The target is a bacterial DUF86 domain-containing protein. The antibody Fv addresses a mostly helical site, where a charge-rich stretch near the N-terminus lies beside a more hydrophobic patch near the C-terminus.

Target sequence: MVFKRESIEDRLMKLDQALKVLEEYKSISWDKYQADIKIQWIIERGFIIIAEMVFDIGAHILSSIYREYCDEYEEIIKGVAGKQIISQNLAKGLEGFGGFRNVLIHEYVKLDAKKVYDALTAKLDILERFKKEIAEWVAKQG

Starting design: VH: EVQLVESGGGLVQPGGSLRLSCAASGFTFGDGYQHWVRKAPGKGLEWVARIWPDIKLIRYADSVKGRFTISADTSKNTAYLQMNSLRAEDTAVYYCSRDAYGGFRYSAYWGQGTLVTVSS VL: DIQMTQSPSSLSASVGDRVTITCRASQDIDYYLAWYQEKPGKAPKLLIYSASSLVSGVPSRFSGSRSGTDFTLTISSLQPEDFATYYCQQTDEGPYTFGQGTKVEIK

Predicted starting complex, target first:
Amino acid sequence: MVFKRESIEDRLMKLDQALKVLEEYKSISWDKYQADIKIQWIIERGFIIIAEMVFDIGAHILSSIYREYCDEYEEIIKGVAGKQIISQNLAKGLEGFGGFRNVLIHEYVKLDAKKVYDALTAKLDILERFKKEIAEWVAKQG
Amino acid sequence: EVQLVESGGGLVQPGGSLRLSCAASGFTFGDGYQHWVRKAPGKGLEWVARIWPDIKLIRYADSVKGRFTISADTSKNTAYLQMNSLRAEDTAVYYCSRDAYGGFRYSAYWGQGTLVTVSS
Amino acid sequence: DIQMTQSPSSLSASVGDRVTITCRASQDIDYYLAWYQEKPGKAPKLLIYSASSLVSGVPSRFSGSRSGTDFTLTISSLQPEDFATYYCQQTDEGPYTFGQGTKVEIK
């Protein structure tokens, strides 16, 4: 696979769109969140998109530039941090995101609505930083 | 209603400079690609540059790299094209264009263009 | 840079005719191909994106297809308002090059 800056940019656009939608709901109360399954679905879908874009961006960089083929999100985050594509502080802030992603995608029956709500109110800044650090890295790739 | 309005075109001598503006309305300015595309007399369309204003990701055509600078001011919903070291072959109608909301690299919205003439 | 070879450069046709315009990319560009219509004194108008997806509001007589690196715009029954110049553009890899255009004229 050949590195294409445009492949990363497409995924950044999807990531940005999802983050903007979730930002509209950041101030929702727990009471309103738990009472409205439509809002829960919007937020859950937004997090699924974010998780997939983070995974795909990292995997593409590692495979296309470094010939490293990772199937697990933890390996991908560790790998791109180890290559200094994202900061170590950002990688630390993303700890647990793979487990969260796995429940959203593969184990939805186990999904705890309070954990999704807590991620909405507390984790968007870290995910926004991922977007920004990747964009900065892409701009250097010419 | 989506609108893009170019301004700043005119007559300029070779080696001169000109700054084009693209004022945007009717959509969220910073979250998609803004483009400049030109059409020289008797010639087809030529893509010139693009910017994603919120992310500041930029790309140029080889023919203008080093001479033109694309930028954006999100507080004014305006993209700019600073054109330096102008040459006769830069004579064209310059369009700004915008990818569709949620866009995938395709210019769905266009302004009416502004004429740049580079002549002695 | 990716070269887009568009053919024919011009054609003459009558109202009701089926018109076919082709673009060939110099390398694989996947689906990243758009078709635009340009009329004198007016801005280009996007007709087709992603090789074959019709823009909302564009008449269904317009269609796009892909075969490898060959892309086709078809107008199934030419109307008076379709006399224009048509351009393809690849957006797979920068610089995002256009074909040279095809002028469709009244016979």
């Amino acid at each position: 696979m050949v590195f294409k800056r445009e492949s990363i940019e497409d995924r950044l656009m999807k990531l940005d769109q999802a983050l903007k939608v979730l930002e509209e709901y950041k101030s929702i109360s727990w009471d309103k969140y738990q009472a409205d399954i439509k809002i829960q679905w919007i937020i859950e879908r937004g997090f699924i998109i974010i998780a997939e874009m983070v995974f795909d961006i990292g995997a593409h960089i590692l495979s296309s530039i470094y010939r490293e083929y990772c199937d697990e999100y933890e390996e991908i985050i560790k790998g791109v941090a180890g290559k200094q594509i994202i900061s170590q502080n950002l990688a630390k802030g993303l700890e647990g995101f793979g487990g969260f992603r796995n429940v959203l995608i593969h184990e939805y029956v186990k999904l705890d609505a309070k954990k999704v709500y807590d991620a909405l109110t507390a984790k968007l800044d870290i995910l926004e930083r991922f977007k920004k650090e990747i964009a900065e890295w892409v701009a250097k790739q010419g | 209603e989506v609108q893009l309005v170019e301004s700043g075109g005119g007559l300029v001598q070779p080696g001169g400079s000109l700054r084009l503006s693209c004022a945007a309305s009717g959509f969220t300015f910073g979250d998609g690609y803004q483009h400049w595309v030109r059409k020289a007399p008797g010639k087809g369309l030529e893509w010139v540059a693009r910017i994603w204003p919120d992310i500041k990701l930029i790309r140029y055509a080889d023919s203008v790299k080093g001479r033109f600078t694309i930028s954006a001011d999100t507080s004014k919903n305006t993209a700019y094209l600073q054109m330096n070291s102008l040459r006769a072959e830069d004579t064209a109608v310059y369009y700004c264009s915008r990818d569709a909301y949620g866009g995938f690299r395709y210019s769905a919205y266009w302004g009416q263009g502004t004429l740049v003439t580079v002549s002695s | 840079d990716i070269q887009m070879t568009q053919s024919p450069s011009s054609l003459s046709a009558s109202v009701g005719d089926r018109v076919t315009i082709t673009c060939r990319a110099s390398q694989d560009i996947d689906y990243y191909l758009a078709w635009y219509q340009e009329k004198p004194g007016k801005a280009p108008k996007l007709l087709i994106y992603s090789a074959s997806s019709l823009v909302s509001g564009v008449p269904s007589r317009f269609s796009g297809s892909r075969s490898g690196t060959d892309f086709t715009l078809t107008i199934s029954s030419l109307q008076p308002e379709d006399f224009a110049t048509y351009y393809c553009q690849q957006t797979d890899e920068g610089p995002y090059t256009f074909g040279q255009g095809t002028k469709v004229e009244i016979k």

Every structure and outcome here reflects how a prediction model sees the interface, and none comes from an experiment. Residues are numbered sequentially along each chain.

## Trial 1: Arginines and a tyrosine

Q: What happens on swapping heavy-chain Arg59 to Ser, heavy-chain Arg105 to Asn and light-chain Tyr32 to Ile?

A: The set is predicted to be strongly deleterious and is dropped. Heavy-chain Arg59 in CDR-H2 and Arg105 in CDR-H3 form salt bridges with target Glu6 and Asp10 respectively, while light-chain Tyr32 only grazes that aspartate. The variant cannot be placed reliably, plausibly because short, uncharged side chains cannot replace those bridges.

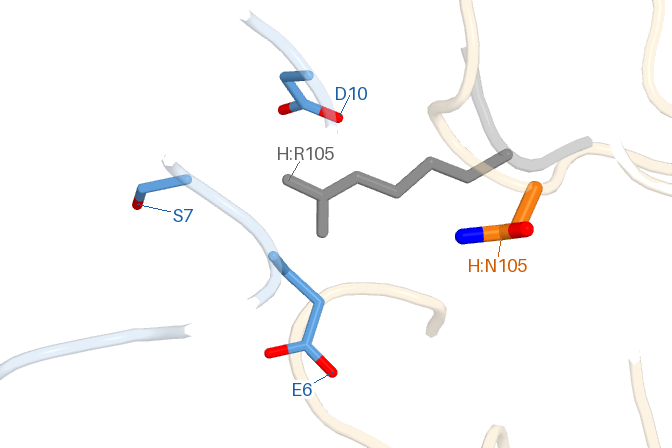
Heavy-chain Arg105 to Asn is overlaid on the earlier pose, with the old side chain gray, the new one orange and target Glu6, Ser7 and Asp10 blue. Each close-up shows one of several predicted models, with close polar atoms joined by dashes; only those that persist from model to model count as bonds in the text.

## Trial 2: Exchanging aromatic rings

Q: How does the design respond to heavy-chain Tyr33 to Trp, heavy-chain Trp52 to Tyr and light-chain Tyr96 to Phe?

A: These swaps are predicted to be neutral, so the starting design stays. Heavy-chain Trp33 rests against target Glu9 and Met13, giving up a hydrogen bond to the glutamate. Heavy-chain Tyr52 keeps target Met13 but loses Leu12 and Asp16, which heavy-chain Ile55 picks up. Light-chain Phe96 still lies against target Glu6, without the hydrogen bond. Gains and losses appear to cancel.

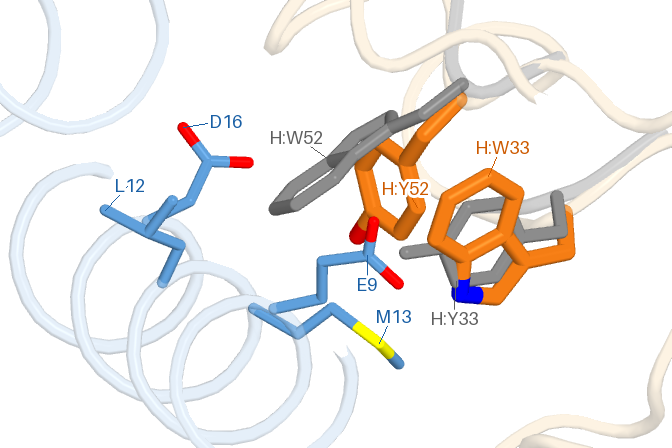
Heavy-chain Trp52 to Tyr and Tyr33 to Trp appear with target Glu9, Leu12, Met13 and Asp16.

## Trial 3: Aliphatic residues in CDR-L3

Q: What follows from heavy-chain Gly32 to Asn, light-chain Asp92 to Val and light-chain Tyr96 to Leu?

A: A strongly deleterious effect is predicted, and nothing is kept. Valine cannot reproduce the salt bridge from light-chain Asp92 to target Lys4, and leucine lacks the ring and hydroxyl that light-chain Tyr96 offers target Glu6. Heavy-chain Gly32 only brushes target Met13. With no dependable pose for the variant, the cause stays uncertain.

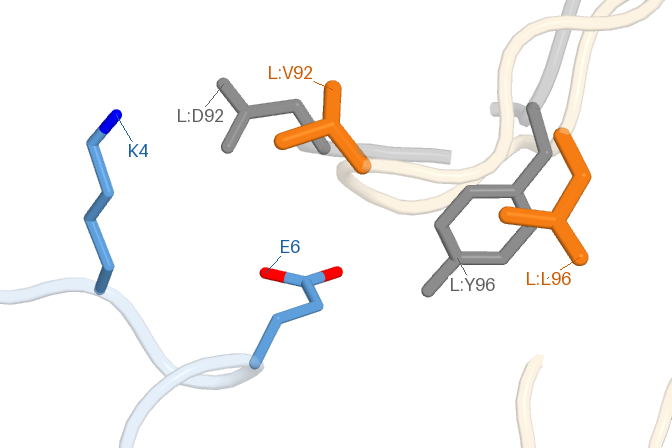
Light-chain Asp92 to Val and Tyr96 to Leu are shown with target Lys4 and Glu6.

## Trial 4: Hydrophobic bulk

Q: What do heavy-chain Asp31 to Leu, Ile55 to Tyr and Gly103 to Ile do?

A: Together they are predicted to be strongly deleterious and are discarded. Beforehand, heavy-chain Asp31 forms a salt bridge with target Lys20, heavy-chain Ile55 leans on target Lys131, and heavy-chain Gly103 skims target Met13 and Gln17. Afterwards, no trustworthy arrangement emerges. The lost charge pair or crowding could be responsible.

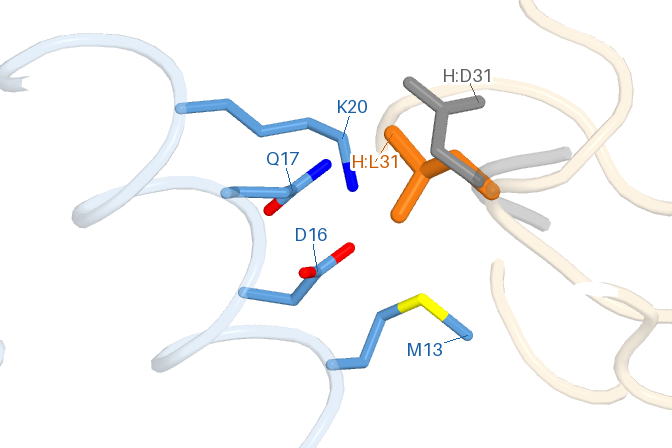
Heavy-chain Asp31 to Leu is drawn with target Met13, Asp16, Gln17 and Lys20.

## Trial 5: Changing size and polarity

Q: How do heavy-chain Gly32 to Ala, heavy-chain Leu57 to Gln and light-chain Tyr96 to Asp fare?

A: They are predicted to be strongly deleterious, leaving the starting design in place. Heavy-chain Leu57 in CDR-H2 nestles against target Glu9, Val138 and Ala139, a largely nonpolar spot that may suit glutamine poorly. Light-chain Asp96 would bring negative charge toward target Glu6. Both explanations are inferences, since the variant's placement is unresolved.

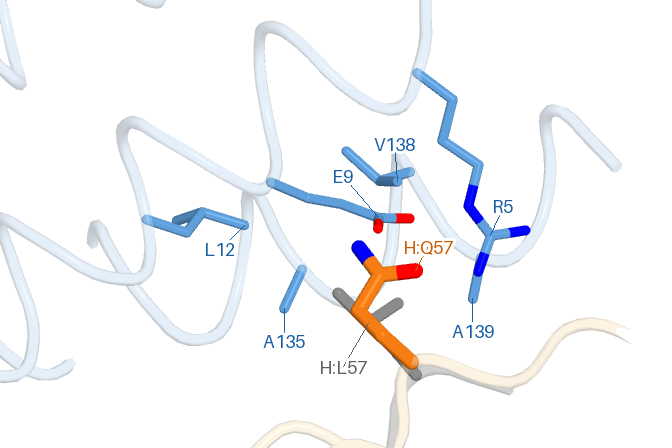
Heavy-chain Leu57 to Gln is overlaid on the earlier pose near target Glu9, Ala135, Val138 and Ala139.

## Trial 6: Amides and an acid

Q: What comes of heavy-chain Tyr33 to Asn, Arg50 to Asn and Leu57 to Glu?

A: This combination, predicted to be strongly deleterious, is set aside. All three original residues meet target Glu9, through a hydrogen bond, a salt bridge and packing respectively. The new contacts cannot be read with confidence, but removing that glutamate's positive partner while adding a nearby acid probably creates repulsion.

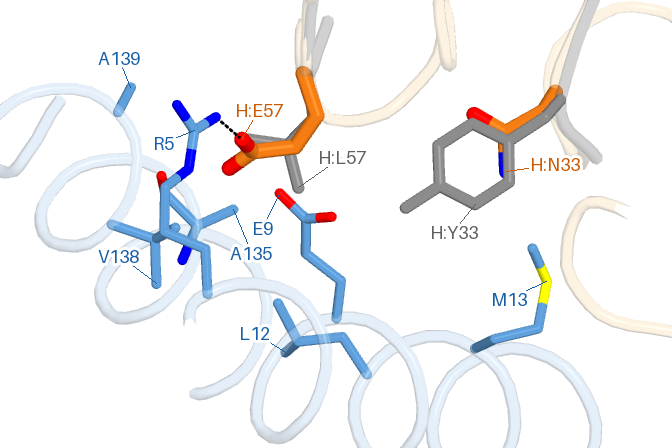
Heavy-chain Leu57 to Glu and Tyr33 to Asn appear with target Glu9, Met13, Val138 and Ala139.

## Trial 7: Moving a branch

Q: Does heavy-chain Ile55 to Leu make a difference?

A: The swap is predicted to be beneficial and gives the best design so far. In CDR-H2, leucine keeps the contact with target Lys131 and also reaches target Ala135, suggesting that its shape fits this helix better. Heavy-chain Asp54 also ceases to crowd the like-charged target Asp16, although some packing against target Lys20 and Glu6 is lost.

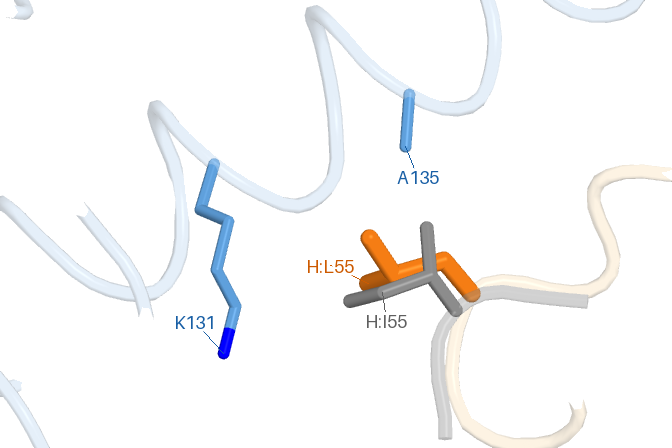
Heavy-chain Ile55 to Leu is shown beside target Lys131 and Ala135.

## Trial 8: Aromatics across the heavy chain

Q: With heavy-chain Leu55 in place, what is the effect of heavy-chain Tyr33 to Trp, Trp52 to Tyr and Tyr101 to Asp?

A: The predicted effect is beneficial, and all three carry forward. Heavy-chain Trp33 trades a hydrogen bond to target Glu9 for packing against target Glu9 and Met13. The smaller heavy-chain Tyr52 releases target Leu12, while heavy-chain Leu55 shifts from target Ala135 to Leu12 and Asp16. Heavy-chain Asp31 loses its salt bridge, and position 101 makes no persistent contact either way.

The same ring swaps belong to the neutral set in trial 2, so the accompanying residues may matter. The contacts do not settle how.

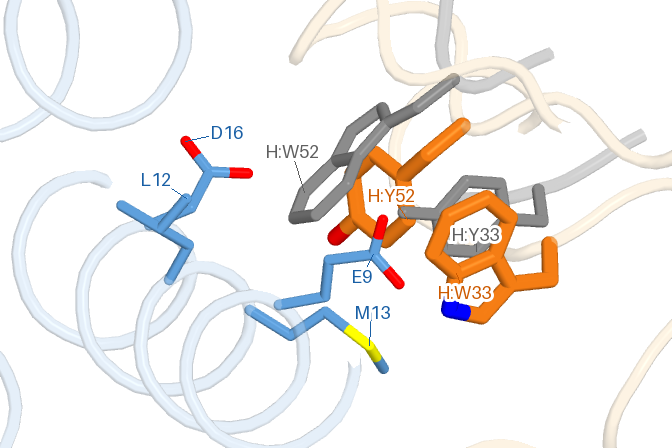
Heavy-chain Trp52 to Tyr and Tyr33 to Trp are drawn with target Glu9, Leu12, Met13 and Asp16.

## Trial 9: A light-chain glutamate

Q: What about light-chain Glu93 to Leu?

A: It is predicted to be neutral and is not adopted. This CDR-L3 glutamate only skirts target Lys4 and Glu6, and leucine merely brushes the latter. In this design, the position seems too loosely engaged for its chemistry to matter much.

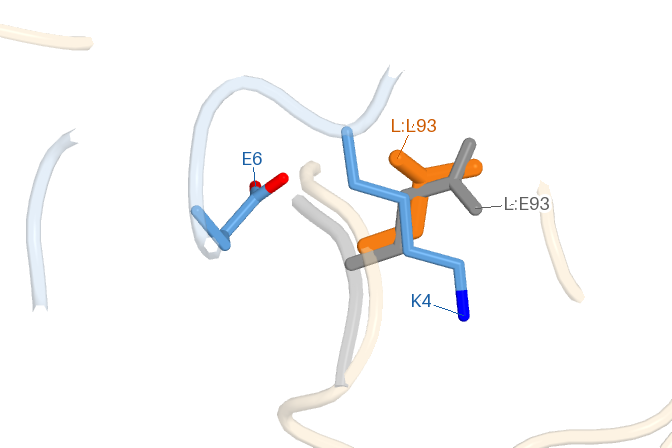
Light-chain Glu93 to Leu appears near target Lys4 and Glu6.

## Trial 10: Swaps in three loops

Q: Where do heavy-chain Asp31 to Thr, heavy-chain Phe104 to Gly and light-chain Tyr96 to Phe lead?

A: Predicted to be beneficial, they become part of the best design so far. Heavy-chain Asp31 in CDR-H1 by now hardly reaches target Lys20, whereas threonine lies against it and forms a hydrogen bond. Heavy-chain position 104 has no lasting contact before or after. Light-chain Phe96 keeps its ring on target Glu6 but sheds the hydrogen bond.

Elsewhere, heavy-chain Tyr52 gains packing and a hydrogen bond with target Asp16, and heavy-chain Leu55 regains target Ala135. The new hydrogen bonds may help, but no single swap can claim the credit.

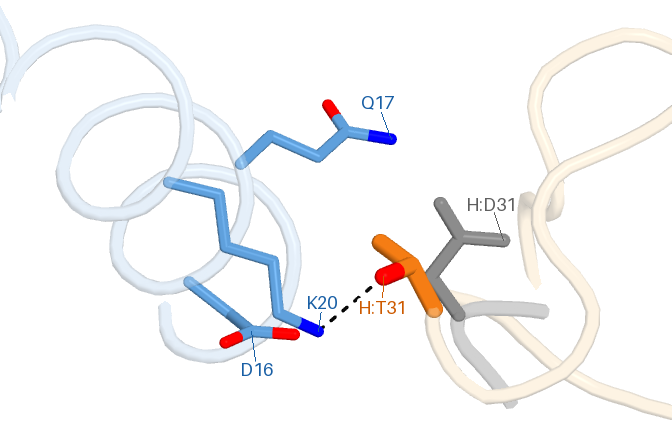
Heavy-chain Asp31 to Thr is shown with target Asp16, Gln17 and Lys20.

## Trial 11: Relocating an aspartate

Q: What results from heavy-chain Thr31 to Asp, heavy-chain Asp101 to Ser and light-chain Gly94 to Val?

A: The trio is predicted to be deleterious and is dropped. Heavy-chain Asp31 still touches target Lys20 but loses that hydrogen bond, gaining a backbone one with target Gln17. Heavy-chain Ser101 and light-chain Val94 preserve backbone hydrogen bonds to target Gln17 and Glu6 respectively. Heavy-chain Leu55 and Leu57 lose contact with target Ala135 and Val138 respectively, so looser hydrophobic packing may contribute.

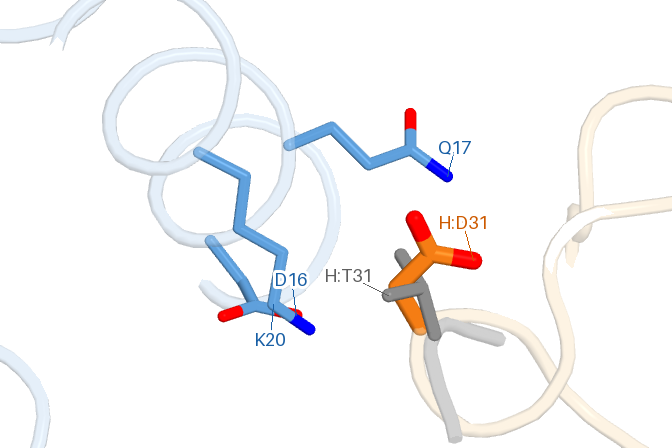
Heavy-chain Thr31 to Asp is drawn beside target Asp16, Gln17 and Lys20.

## Trial 12: Removing a methyl group

Q: How does heavy-chain Thr31 to Ser compare?

A: The change is predicted to be neutral, and threonine stays. Serine keeps the hydrogen bond to target Lys20, loses the packing there and adds a backbone hydrogen bond with target Gln17. A small side chain with a hydroxyl appears sufficient.

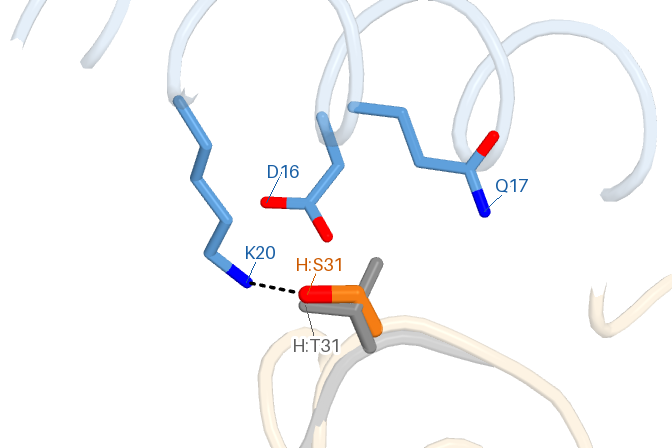
Heavy-chain Thr31 to Ser appears with target Asp16, Gln17 and Lys20.

## Trial 13: Smaller CDR3 side chains

Q: What happens with heavy-chain Asp101 to Ala, light-chain Glu93 to Asp and light-chain Phe96 to Ile?

A: A deleterious result is predicted, so none is retained. Heavy-chain Ala101 keeps the backbone hydrogen bond to target Gln17. Light-chain Glu93 now has a salt bridge with target Lys4, but the shorter aspartate only rests against that lysine and sits near the like-charged target Glu6. Light-chain Ile96 loses the ring's contact with target Glu6. These costs seem to outweigh gains elsewhere, including a salt bridge from heavy-chain Arg50 to target Glu6.

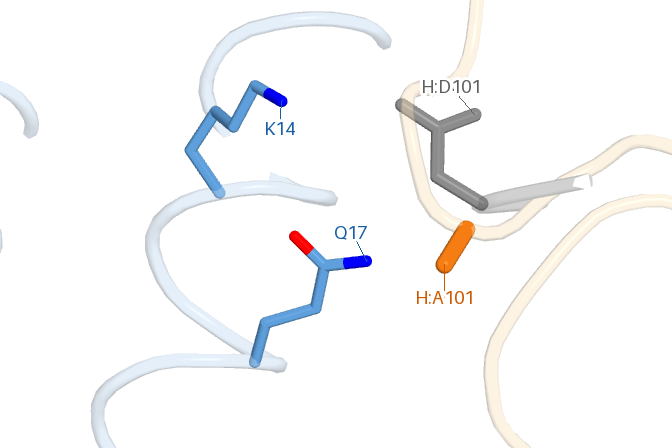
Heavy-chain Asp101 to Ala is shown with target Lys14 and Gln17.

## Trial 14: Redistributing charge

Q: How do heavy-chain Thr31 to Asp, heavy-chain Gly103 to Arg and light-chain Asp92 to Tyr turn out?

A: They are predicted to be strongly deleterious and are discarded. Heavy-chain Asp31 loses threonine's hold on target Lys20, and light-chain Tyr92 replaces the salt bridge to target Lys4 with a hydrogen bond and packing. Heavy-chain Arg103, like glycine, scarcely meets target Met13, while heavy-chain Asp101 loses its backbone bond to target Gln17. Poorer pairing with both lysines is a plausible cause.

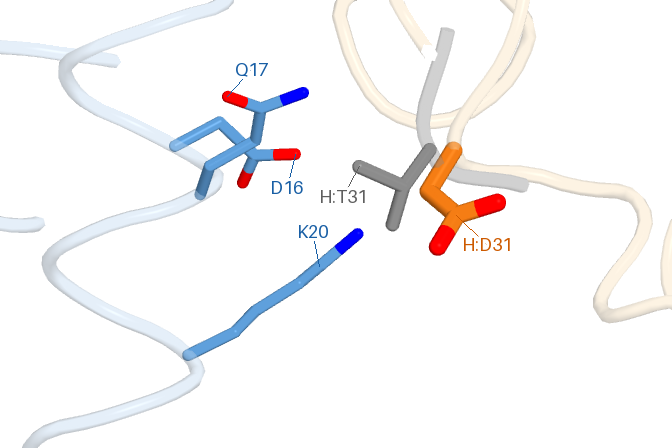
Heavy-chain Thr31 to Asp is pictured with target Asp16, Gln17 and Lys20.

## What the target wants

The overall best design comes from trial 10 and is predicted to be far better than the start, with a confidently modelled interface. It carries heavy-chain Thr31, Trp33, Tyr52, Leu55, Asp101 and Gly104, plus light-chain Phe96.

Final design: VH: EVQLVESGGGLVQPGGSLRLSCAASGFTFGTGWQHWVRKAPGKGLEWVARIYPDLKLIRYADSVKGRFTISADTSKNTAYLQMNSLRAEDTAVYYCSRDADGGGRYSAYWGQGTLVTVSS VL: DIQMTQSPSSLSASVGDRVTITCRASQDIDYYLAWYQEKPGKAPKLLIYSASSLVSGVPSRFSGSRSGTDFTLTISSLQPEDFATYYCQQTDEGPFTFGQGTKVEIK

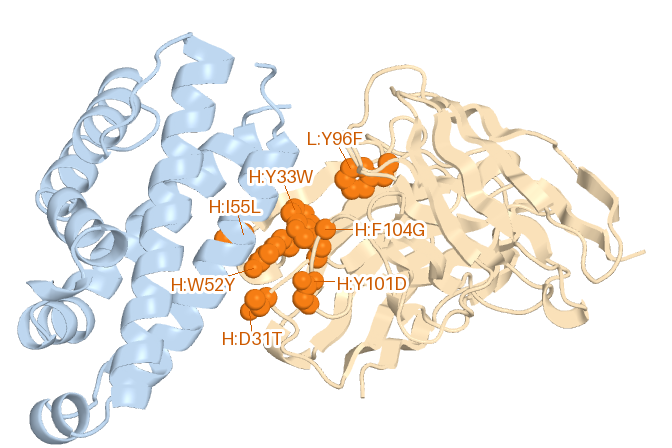
The whole final complex shows the target in pale blue, the binder in pale orange and the side chains that differ from the start as orange spheres.

The predictions favor complementary charges: heavy-chain Arg50, Arg59 and Arg105 facing target Glu9, Glu6 and Asp10 respectively, light-chain Asp92 and Glu93 facing target Lys4, and heavy-chain Asp54 facing target Lys20. They also favor leucines at heavy-chain 55 and 57 against the target's C-terminal helix, aromatic rings at heavy-chain 33 and 52 and light-chain 96, and a small hydroxyl-bearing residue at heavy-chain 31.

They disfavor stripping the arginines or light-chain Asp92 of charge, making heavy-chain 57 polar and removing the ring at light-chain 96. Those cautions come from grouped swaps, and only heavy-chain Leu55 shows a predicted benefit in isolation.